The target is a bacterial DUF4250 domain-containing protein, a small domain whose family name marks its function as unknown. Its sequence is: MAFENLSKMDPYILLSMVNMKLRDFDDHDLDSFCATYEINREELEKKLKDAGFEYDPETNQFKYNSL

The binder is an antibody Fv, a heavy and a light variable domain, which begins as: VH: EVQLQESGPSLVKPSQTLSLTCSVTGDSITIVLWNWIRKFPGNKLEYMGYIADTGHTYYNPSLESRISITRDTSKNQYYLQLNSVTTEDTATYFCARTDLDDNYMYWGQGTTLTVSS VL: QAVVTQESALTTSPGETVTLTCRSSTGAVTDFYFANWVQEKPDHLFTGLIGGTSYRVPGVPARFSGSLIGDKAALTITGAQTEDEAIYFCALLYYGGFVFGGGTKLTVL

Folding the sequences together gives this model.
């Protein structure tokens, strides 16, 4: 599966993949997204947060948090 | 509106360091990845790596011991260094921009670099 | 090491629909391979056409579309034109970064 090896993925590439799929996802809900794609939500959020990105539920996207 | 232009020497001797500059124009409201890609004789393309606006780098594992990508934000330039070159590094080198949110790639015009004694 | 395979050459005629394919040695191509299609015209003129399997780069003519067909990524040109004669490369994303195919030379006669 595309997300089976989150630890090996470049975080910017992972962000692009996730945000692209979230943009097309009907439910606008990260839990439903993660369930659909068999992703561990906590692992995903940690990896992206370590790179400076946090989930924004208003836009249903991970956004760069420079602060 | 996005423009990229490669520059640098056209000839480098074996064992030396290849150094190229990409000069860029155009604004972005998203994080941008500044990529290097090369085309060998015989139509073979190789993705080399990128540097992001944030300073994060990614390098192709096949080049990881020899490659460095850096930038100077005050000059709107980013740079490729490839150490210990051989004749097999002879290629046309391209810089390319991707906007992280869209993954669209905007290519430069390319610059041919020959490694020869 | 992953190998990305494309047709070496295809020939079409103006007004016809032609489909170029992009195969991975590691298995079926899904959206998560992040297929990119780029066009090369003479004098190293590279133009990005498609990113993320199906997202057309702004300014690219609507006759270009990207998709998954069977186990492959595909670039379809609907109503080919003589200026579409070019080499078309696909790139697939793996854990170690993008890998390009060998390119397809499209001739429009």
């Amino acid at each position: 599966m595309a997300f089976e090896n989150l630890s090996k993925m470049d975080p910017y590439i992972l962000l692009s993949m996730v945000n692209m799929k979230l943009r097309d996802f009907d439910d606008h809900d990260l839990d439903s997204f993660c369930a659909t794609y068999e992703i561990n939500r906590e692992e995903l959020e940690k990896k992206l947060k370590d790179a400076g990105f946090e989930y924004d539920p208003e836009t249903n996207q991970f956004k760069y948090n420079s602060l | 509106e996005v423009q990229l232009q490669e520059s640098g020497p056209s000839l480098v001797k074996p064992s030396q360091t290849l150094s190229l500059t990409c000069s860029v124009t155009g604004d972005s409201i998203t994080i941008v990845l500044w990529n290097w890609i090369r085309k060998f004789p015989g139509n073979k393309l190789e993705y080399m790596g990128y540097i992001a606006d944030t300073g994060h780098t990614y390098y192709n594992p096949s080049l990881e011991s020899r490659i460095s990508i850096t930038r100077d934000t005050s000059k709107n330039q980013y740079y490729l260094q490839l150490n210990s070159v051989t004749t097999e590094d002879t290629a046309t080198y391209f810089c390319a921009r991707t906007d992280l949110d869209d993954n669209y790639m905007y290519w430069g015009q390319g610059t041919t670099l020959t490694v020869s004694s | 090491q992953a190998v990305v395979t494309q047709e070496s050459a295809l020939t079409t005629s103006p007004g016809e629909t032609v489909t170029l394919t992009c195969r991975s040695s590691t298995g079926a191509v899904t959206d998560f391979y992040f297929a990119n299609w780029v066009q090369e015209k003479p004098d190293h003129l590279f133009t990005g056409l498609i990113g993320g399997t199906s997202y057309r780069v702004p300014g690219v003519p609507a006759r270009f579309s990207g998709s998954l067909i069977g186990d492959k990524a595909a670039l379809t040109i609907t109503g080919a034109q003589t200026e579409d004669e070019a080499i078309y490369f696909c790139a697939l994303l793996y854990y170690g970064g993008f890998v390009f195919g060998g390119g397809t030379k499209l001739t429009v006669l």

Binder residues are always labelled heavy or light and are numbered sequentially along each chain, not by an antibody scheme; a residue without a chain label belongs to the target. All structures and contacts here are modelled, and every effect is a score derived from a predicted structure, with no experiment behind it.

The site is mostly helical, with neighbouring strand and loop residues. On the heavy-chain side, Tyr12, Phe53 and Tyr64 form an aromatic patch. Heavy Ile31 packs against all three, heavy Leu33, Ala52 and Thr54 gather around Tyr12, and heavy Leu100 reaches Tyr12, Leu15 and Phe53. Polar contacts surround this patch: heavy Tyr50 and His56 hydrogen-bond to Asp10, and the backbone of heavy Asp101 to Arg23. The light chain covers a greasier helical face rich in methionine. Light Phe32, Phe34 and Leu93 all touch Met17, light Tyr55 hydrogen-bonds to Asp24, light Asp31 forms a salt bridge with Lys21, and light Tyr95 contacts Asn5 and Met9.

The first candidate carries light G52Y/G96R. Light Gly52, in CDR-L2, only grazes Met20, and light Gly96, in CDR-L3, has no steady contact. The pair scores above the starting design and becomes the current lead. Light Tyr52 now packs against Met20 and Lys21, while light Arg96 still finds no steady partner. A broad aromatic ring plausibly covers a methionine and the lysine chain better than glycine can, though the score belongs to the pair.

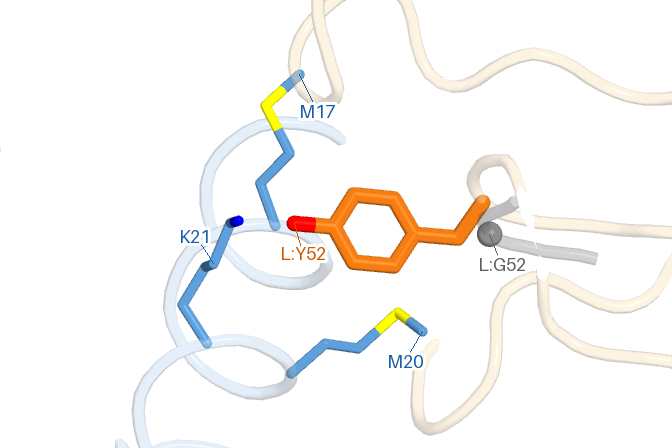
Light G52Y near Met17, Met20 and Lys21, with the old side chain in gray, the new one in orange and target residues in blue. Dashes in these pictures mark polar contacts in a single prediction; only those that persist from model to model count as bonds in the text.

Next comes heavy I31Y/L100V. Heavy Ile31, in CDR-H1, lies against Tyr12, Phe53 and Tyr64; heavy Leu100, in CDR-H3, packs on Tyr12 and Ser16 and hydrogen-bonds to Ser16 through its backbone. The double replacement falls far below the current lead, which stands. The model offers no trustworthy placement, so there are no new contacts to interpret. One possibility is that a bulkier residue at 31 and a smaller one at 100 both disturb the fit to the aromatic patch, but the two cannot be separated.

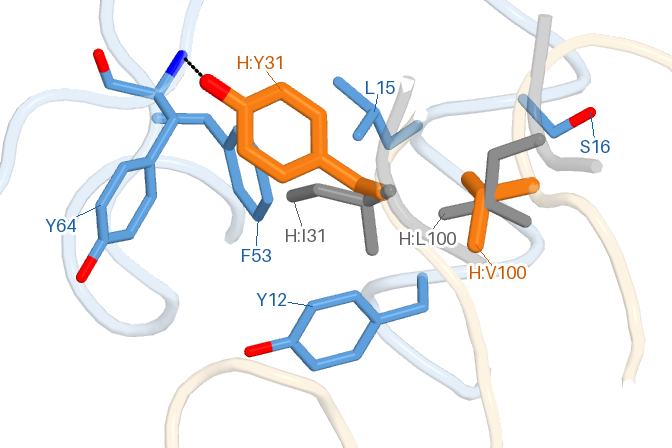
Heavy I31Y and L100V near Tyr12, Leu15, Ser16, Phe53 and Tyr64.

The third candidate combines heavy I31L/T57K with light F32D/G97S. Heavy Ile31 touches the same three aromatics, and light Phe32, in CDR-L1, packs on Ala2, Phe3, Met17 and Tyr37. Heavy Thr57 and light Gly97 touch nothing steadily. The set outperforms the current lead in silico and replaces it. Heavy Leu31 keeps Tyr12 and Phe53. Light Asp32 gives up most of the greasy contacts, packing on Met1 and Ala2 and hydrogen-bonding through its side chain to the backbone of Ala2. Heavy Lys57 and light Ser97 remain without contacts, while light Arg96 now packs on Asp10, a pairing that opposite charges would favour. Which of the four replacements matters is unresolved.

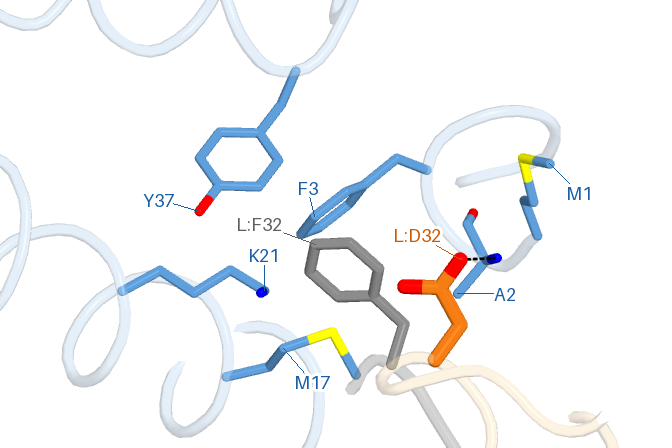
Light F32D near Met1, Ala2, Phe3, Met17, Lys21 and Tyr37.

Heavy L31S/D101Y follows. Heavy Leu31 packs on Tyr12 and Phe53; heavy Asp101, in CDR-H3, meets Arg23 through a backbone hydrogen bond. By the score this candidate is far inferior, and the current lead remains. Heavy Tyr101 keeps the backbone bond and adds contacts with Lys63 and the backbone of Tyr64, yet heavy Ser31 merely brushes Phe53 and Tyr64. The likely cost is the lost greasy contact at 31, since serine is small and polar; the extra contacts at 101 evidently do not make up for the pair's losses.

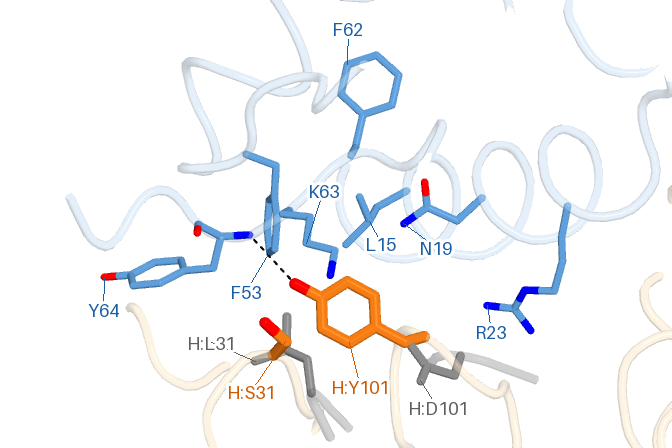
Heavy L31S and D101Y near Leu15, Asn19, Arg23, Phe53, Phe62, Lys63 and Tyr64.

The light chain changes next, with D31G/Y52F. Light Asp31 forms a salt bridge with Lys21, and light Tyr52 packs on Met20 and Lys21 while hydrogen-bonding to Lys21. The candidate underperforms the current lead in silico and is set aside. Light Gly31 has no steady contact, and light Phe52 packs on Ser16, Met17 and Met20 without the hydrogen bond. Both replacements remove a polar link to Lys21, which may explain the drop, although their shares are unknown.

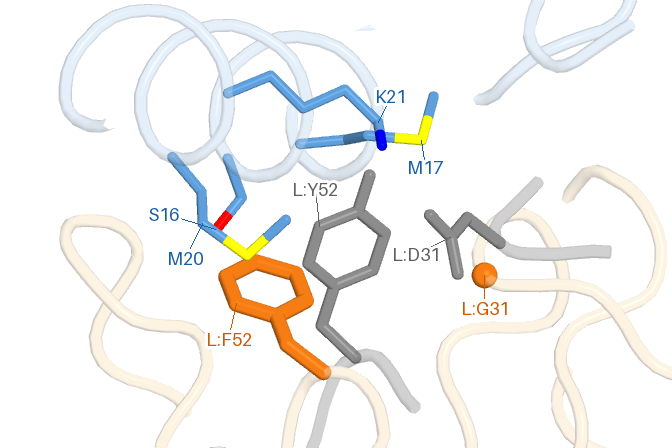
Light D31G and Y52F near Ser16, Met17, Met20 and Lys21.

Another candidate pairs heavy H56V with light D32F. Heavy His56, in CDR-H2, now packs on Tyr12 alone; light Asp32 holds Met1 and Ala2, with its side-chain bond to the Ala2 backbone. The result is level with the current lead, which is kept. Heavy Val56 still packs on Tyr12, and light Phe32 returns to Ala2, Phe3 and Met17. Light position 32 appears to sit where greasy and polar surfaces meet, so either kind of side chain may find partners.

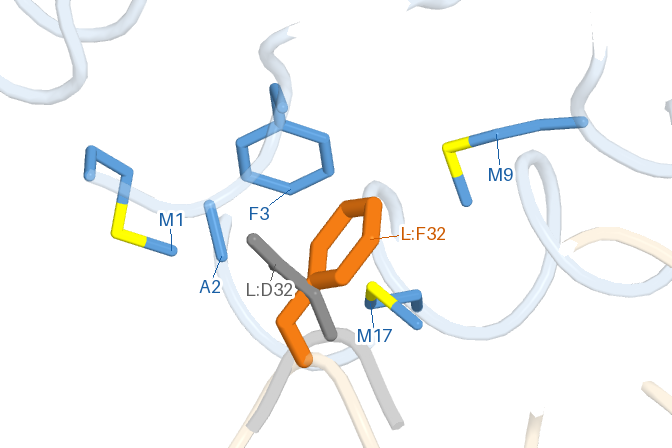
Light D32F near Met1, Ala2, Phe3, Met9 and Met17.

Light Y95R/F98I turns to CDR-L3. Light Tyr95 packs on Lys8 and shares a backbone-to-backbone hydrogen bond with Asp10, while light Phe98 only grazes Ile13. The candidate scores far below the current lead, which is unchanged. Neither new side chain makes a steady contact, and light Arg96 loses its packing on Asp10. Placing a positive arginine near Lys8 is a probable liability, though light Ile98 may contribute.

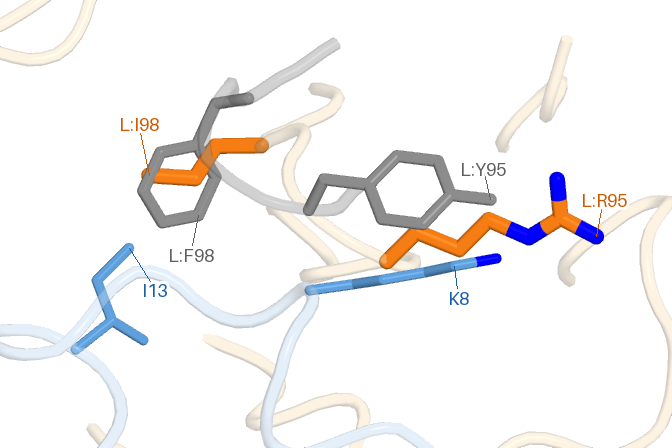
Light Y95R and F98I near Lys8 and Ile13.

In heavy V32D/light F34M, heavy Val32 has no steady target contact, and light Phe34 packs on Ile13 and Met17. The pair is superior by the score and becomes the current lead. Heavy Asp32 still touches nothing, and light Met34 keeps only Met17. The salt bridge to Lys21 passes from light Asp31 to light Asp32. Fewer direct contacts accompany a better score, so the contact list does not explain the gain.

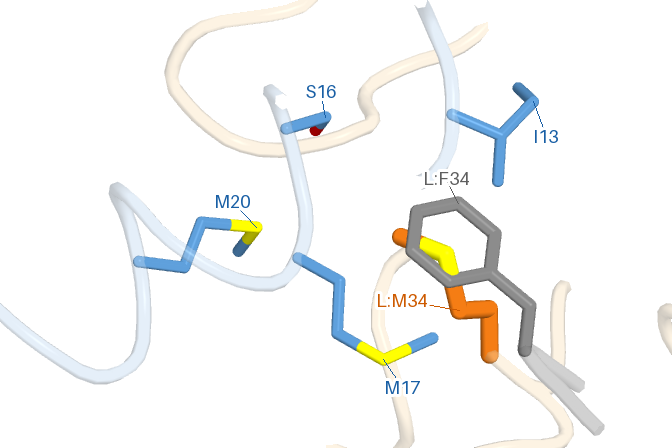
Light F34M near Ile13, Ser16, Met17 and Met20.

A single replacement, light Y95E, tests the same CDR-L3 position in isolation. Light Tyr95 now packs on Met1, Lys8 and Met9 and keeps its backbone-to-backbone bond with Asp10. The candidate is far inferior in silico, so the current lead holds. Light Glu95 only skims Lys8, Met9 and Asp10, and the backbone bond is gone. Glutamate lacks the aromatic surface that covers the methionines, and its negative charge lies near Asp10; either could contribute.

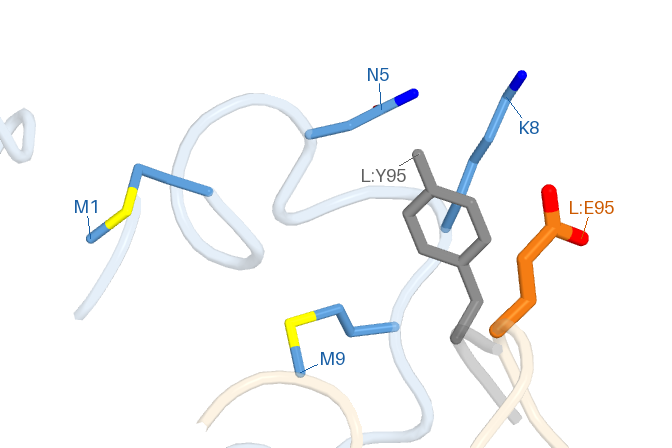
Light Y95E near Met1, Asn5, Lys8 and Met9.

Heavy L31I/D102S comes next. Heavy Leu31 packs on Tyr12 and Phe53, and heavy Asp102, in CDR-H3, forms a salt bridge with Arg23. The score drops below that of the current lead, which stays in place. Heavy Ile31 trades Tyr12 for Tyr64, whereas heavy Ser102 barely reaches Met20 and Arg23. Loss of the charge pair with Arg23 is a reasonable suspect, but the change at 31 travels with it.

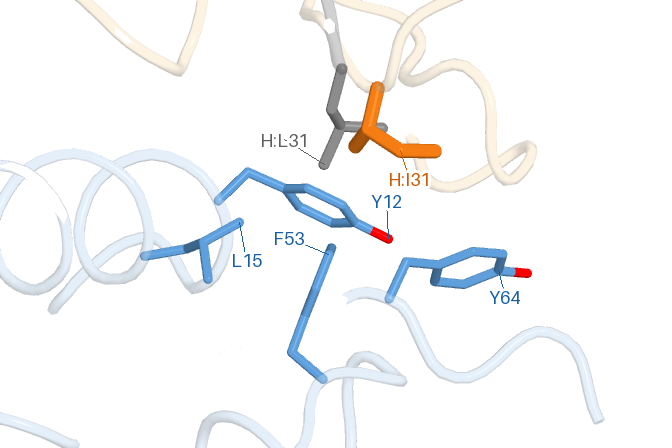
Heavy L31I near Tyr12, Leu15, Phe53 and Tyr64.

With heavy D53S/light F98Y, both positions lie at the margin: heavy Asp53 has no steady contact, and light Phe98 just grazes Ile13. The candidate scores above the current lead and takes its place. Neither new residue gains a steady contact. Elsewhere, light Tyr95 packs on and hydrogen-bonds to Asn5, while light Asp32 loses its salt bridge with Lys21. The improvement may be indirect, and the contacts do not settle its source.

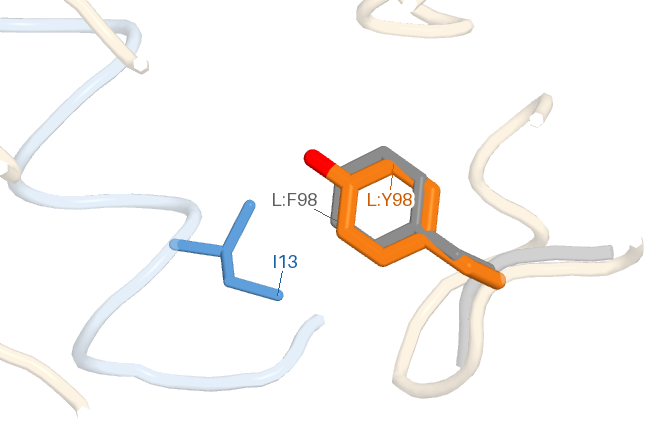
Light F98Y near Ile13.

Heavy D101L/light L93F comes after. Heavy Asp101 bonds to Arg23 through its backbone, and light Leu93 packs on Ile13. By the score the candidate is far inferior, and the current lead stays. Both positions keep their listed contacts, but light Asp32 exchanges its hydrogen bonds to the backbones of Met1 and Ala2 for a salt bridge with Lys21, and light Tyr95 loses its bond to Asn5. The bulk of phenylalanine at light 93 could strain the surroundings; the contacts alone do not account for so large a fall.

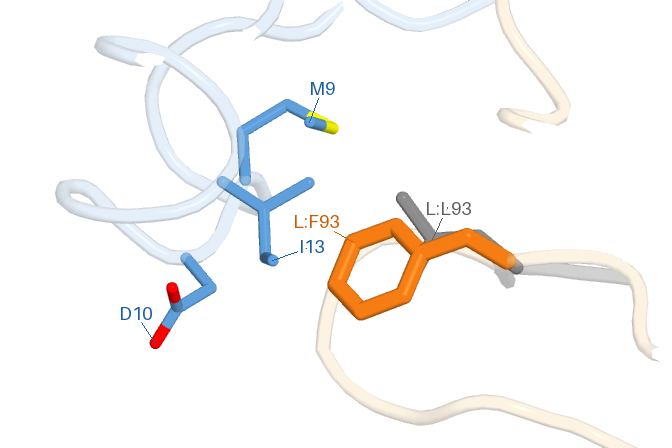
Light L93F near Met9, Asp10 and Ile13.

A broader candidate joins heavy L33I/Y58F with light Y52R/L93S. Heavy Leu33 packs on Tyr12 and Ile13, heavy Tyr58 hardly reaches Asp10, light Tyr52 packs on Met20 and hydrogen-bonds to Lys21, and light Leu93 covers Ile13. The set falls far short of the current lead, which is retained. No reliable pose emerges. Light Arg52 would bring positive charge towards Lys21, and light Ser93 would remove greasy surface facing Ile13; either is a plausible fault, neither is isolated.

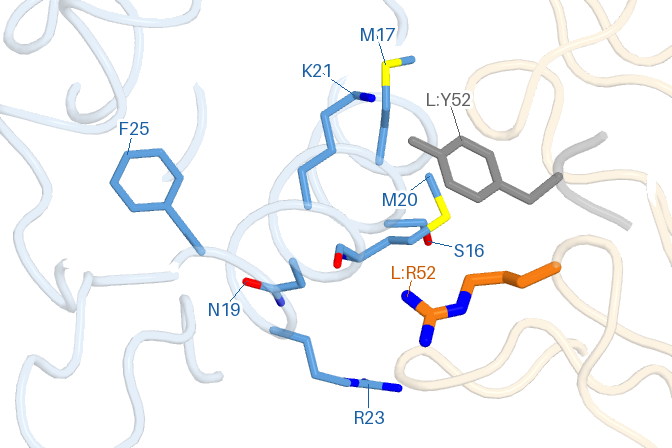
Light Y52R near Ser16, Met17, Asn19, Met20, Lys21, Arg23 and Phe25.

Four replacements again arrive together in heavy L31V/Y50I/H56R with light Y52L. Heavy Leu31 packs on Tyr12 and Phe53, heavy Tyr50 packs on and hydrogen-bonds to Asp10, heavy His56 packs on Tyr12, and light Tyr52 serves Met20 and Lys21. This candidate also lands far below the current lead, which is untouched. Again the model commits to no dependable placement. Heavy Ile50 and light Leu52 cannot supply the side-chain hydrogen bonds of the tyrosines they replace, which may be part of the cause.

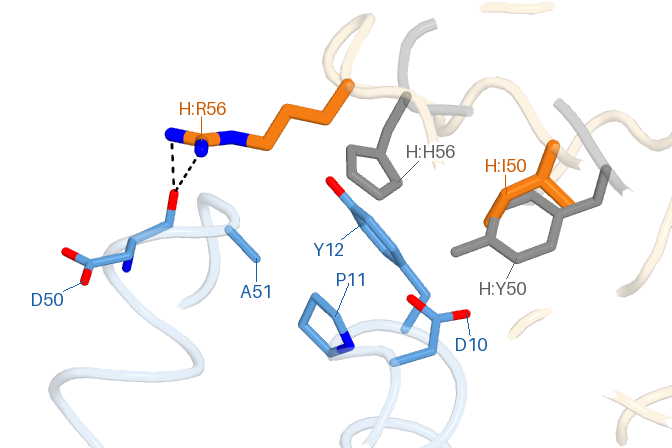
Heavy Y50I and H56R near Asp10, Pro11, Tyr12, Asp50 and Ala51.

Heavy T98I stands alone, at a CDR-H3 position with no steady target contact. It outperforms the current lead in silico and succeeds it. Heavy Ile98 itself still touches nothing on the target. Around it, heavy His56 gains Pro11, and light Asp32 swaps its bonds to the Met1 and Ala2 backbones for packing on Met17 and a salt bridge with Lys21; light Tyr95 loses its bond to Asn5. The benefit belongs to this replacement, but its route is not visible in the contacts.

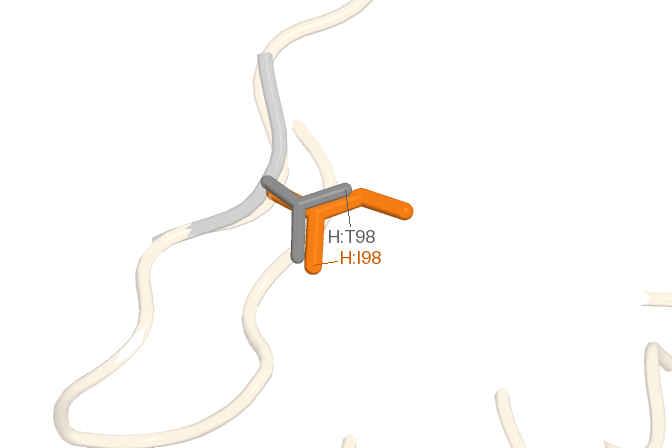
Heavy T98I, with no target residue close enough to be drawn.

The last candidate is heavy T54A, also a single replacement. Heavy Thr54, in CDR-H2, hydrogen-bonds to Tyr12 and packs on Tyr64. The candidate is inferior by the score, and the current lead is kept. Heavy Ala54 only skims both tyrosines, and heavy Leu31 loses its packing on Tyr12. Alanine cannot form the side-chain hydrogen bond, which probably accounts for at least part of the loss.

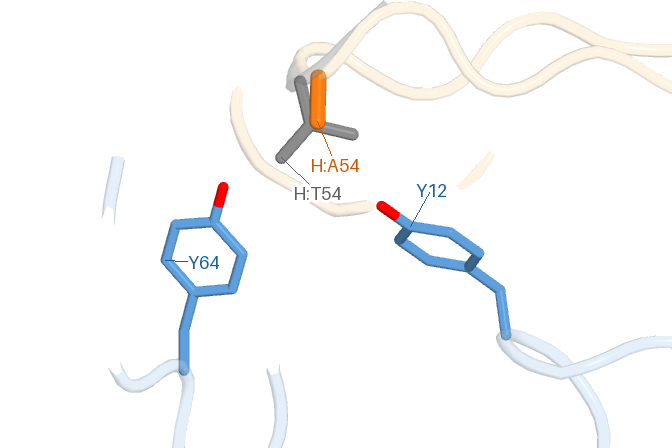
Heavy T54A near Tyr12 and Tyr64.

The best design is therefore the one completed by heavy T98I, predicted to be far superior to the starting antibody: VH: EVQLQESGPSLVKPSQTLSLTCSVTGDSITLDLWNWIRKFPGNKLEYMGYIASTGHKYYNPSLESRISITRDTSKNQYYLQLNSVTTEDTATYFCARIDLDDNYMYWGQGTTLTVSS VL: QAVVTQESALTTSPGETVTLTCRSSTGAVTDDYMANWVQEKPDHLFTGLIGYTSYRVPGVPARFSGSLIGDKAALTITGAQTEDEAIYFCALLYYRSYVFGGGTKLTVL

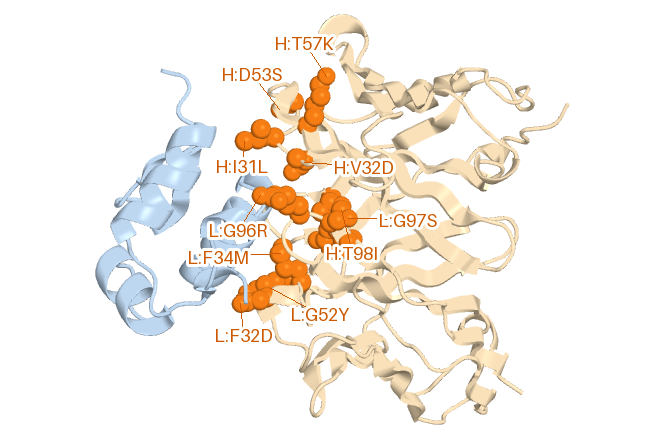
The whole final complex, with the target in pale blue, the binder in pale orange and the side chains that differ from the start as orange spheres.

The predictions favor a binder that meets two surfaces at once. Against Tyr12, Phe53 and Tyr64, the heavy chain needs a compact greasy residue at 31, where leucine sits in the best design; serine, tyrosine, valine and isoleucine all appear in losing candidates, though always with other replacements. Heavy Thr54 is better supported, because losing its hydroxyl and methyl groups to alanine lowers the score by itself. Heavy Leu100 and Tyr50 are sensibly kept, as is an acid at heavy 102 facing Arg23, but their evidence comes only from combinations.

On the light chain, Tyr95 is the clearest requirement: glutamate alone is predicted to be very costly, and arginine fails in company. Tyrosine also suits light 52, where it can cover Met20 and bond to Lys21; phenylalanine, arginine and leucine all occur in weaker-scoring sets. Leucine at light 93 suits Ile13, with larger and smaller replacements both found in poor combinations. Light 34 accepts methionine against Met17, and light 32 tolerates either aspartate or phenylalanine. Light Arg96 ends with side-chain hydrogen bonds to the backbones of Ser7 and Lys8 and packing on Lys8 and Asp10.

What to avoid, on these predictions, is charge in place of light Tyr95 and the loss of heavy Thr54's polar contact. Contact counting also has limits: heavy Ile98 helps without touching the target, so positions behind the interface deserve attention too.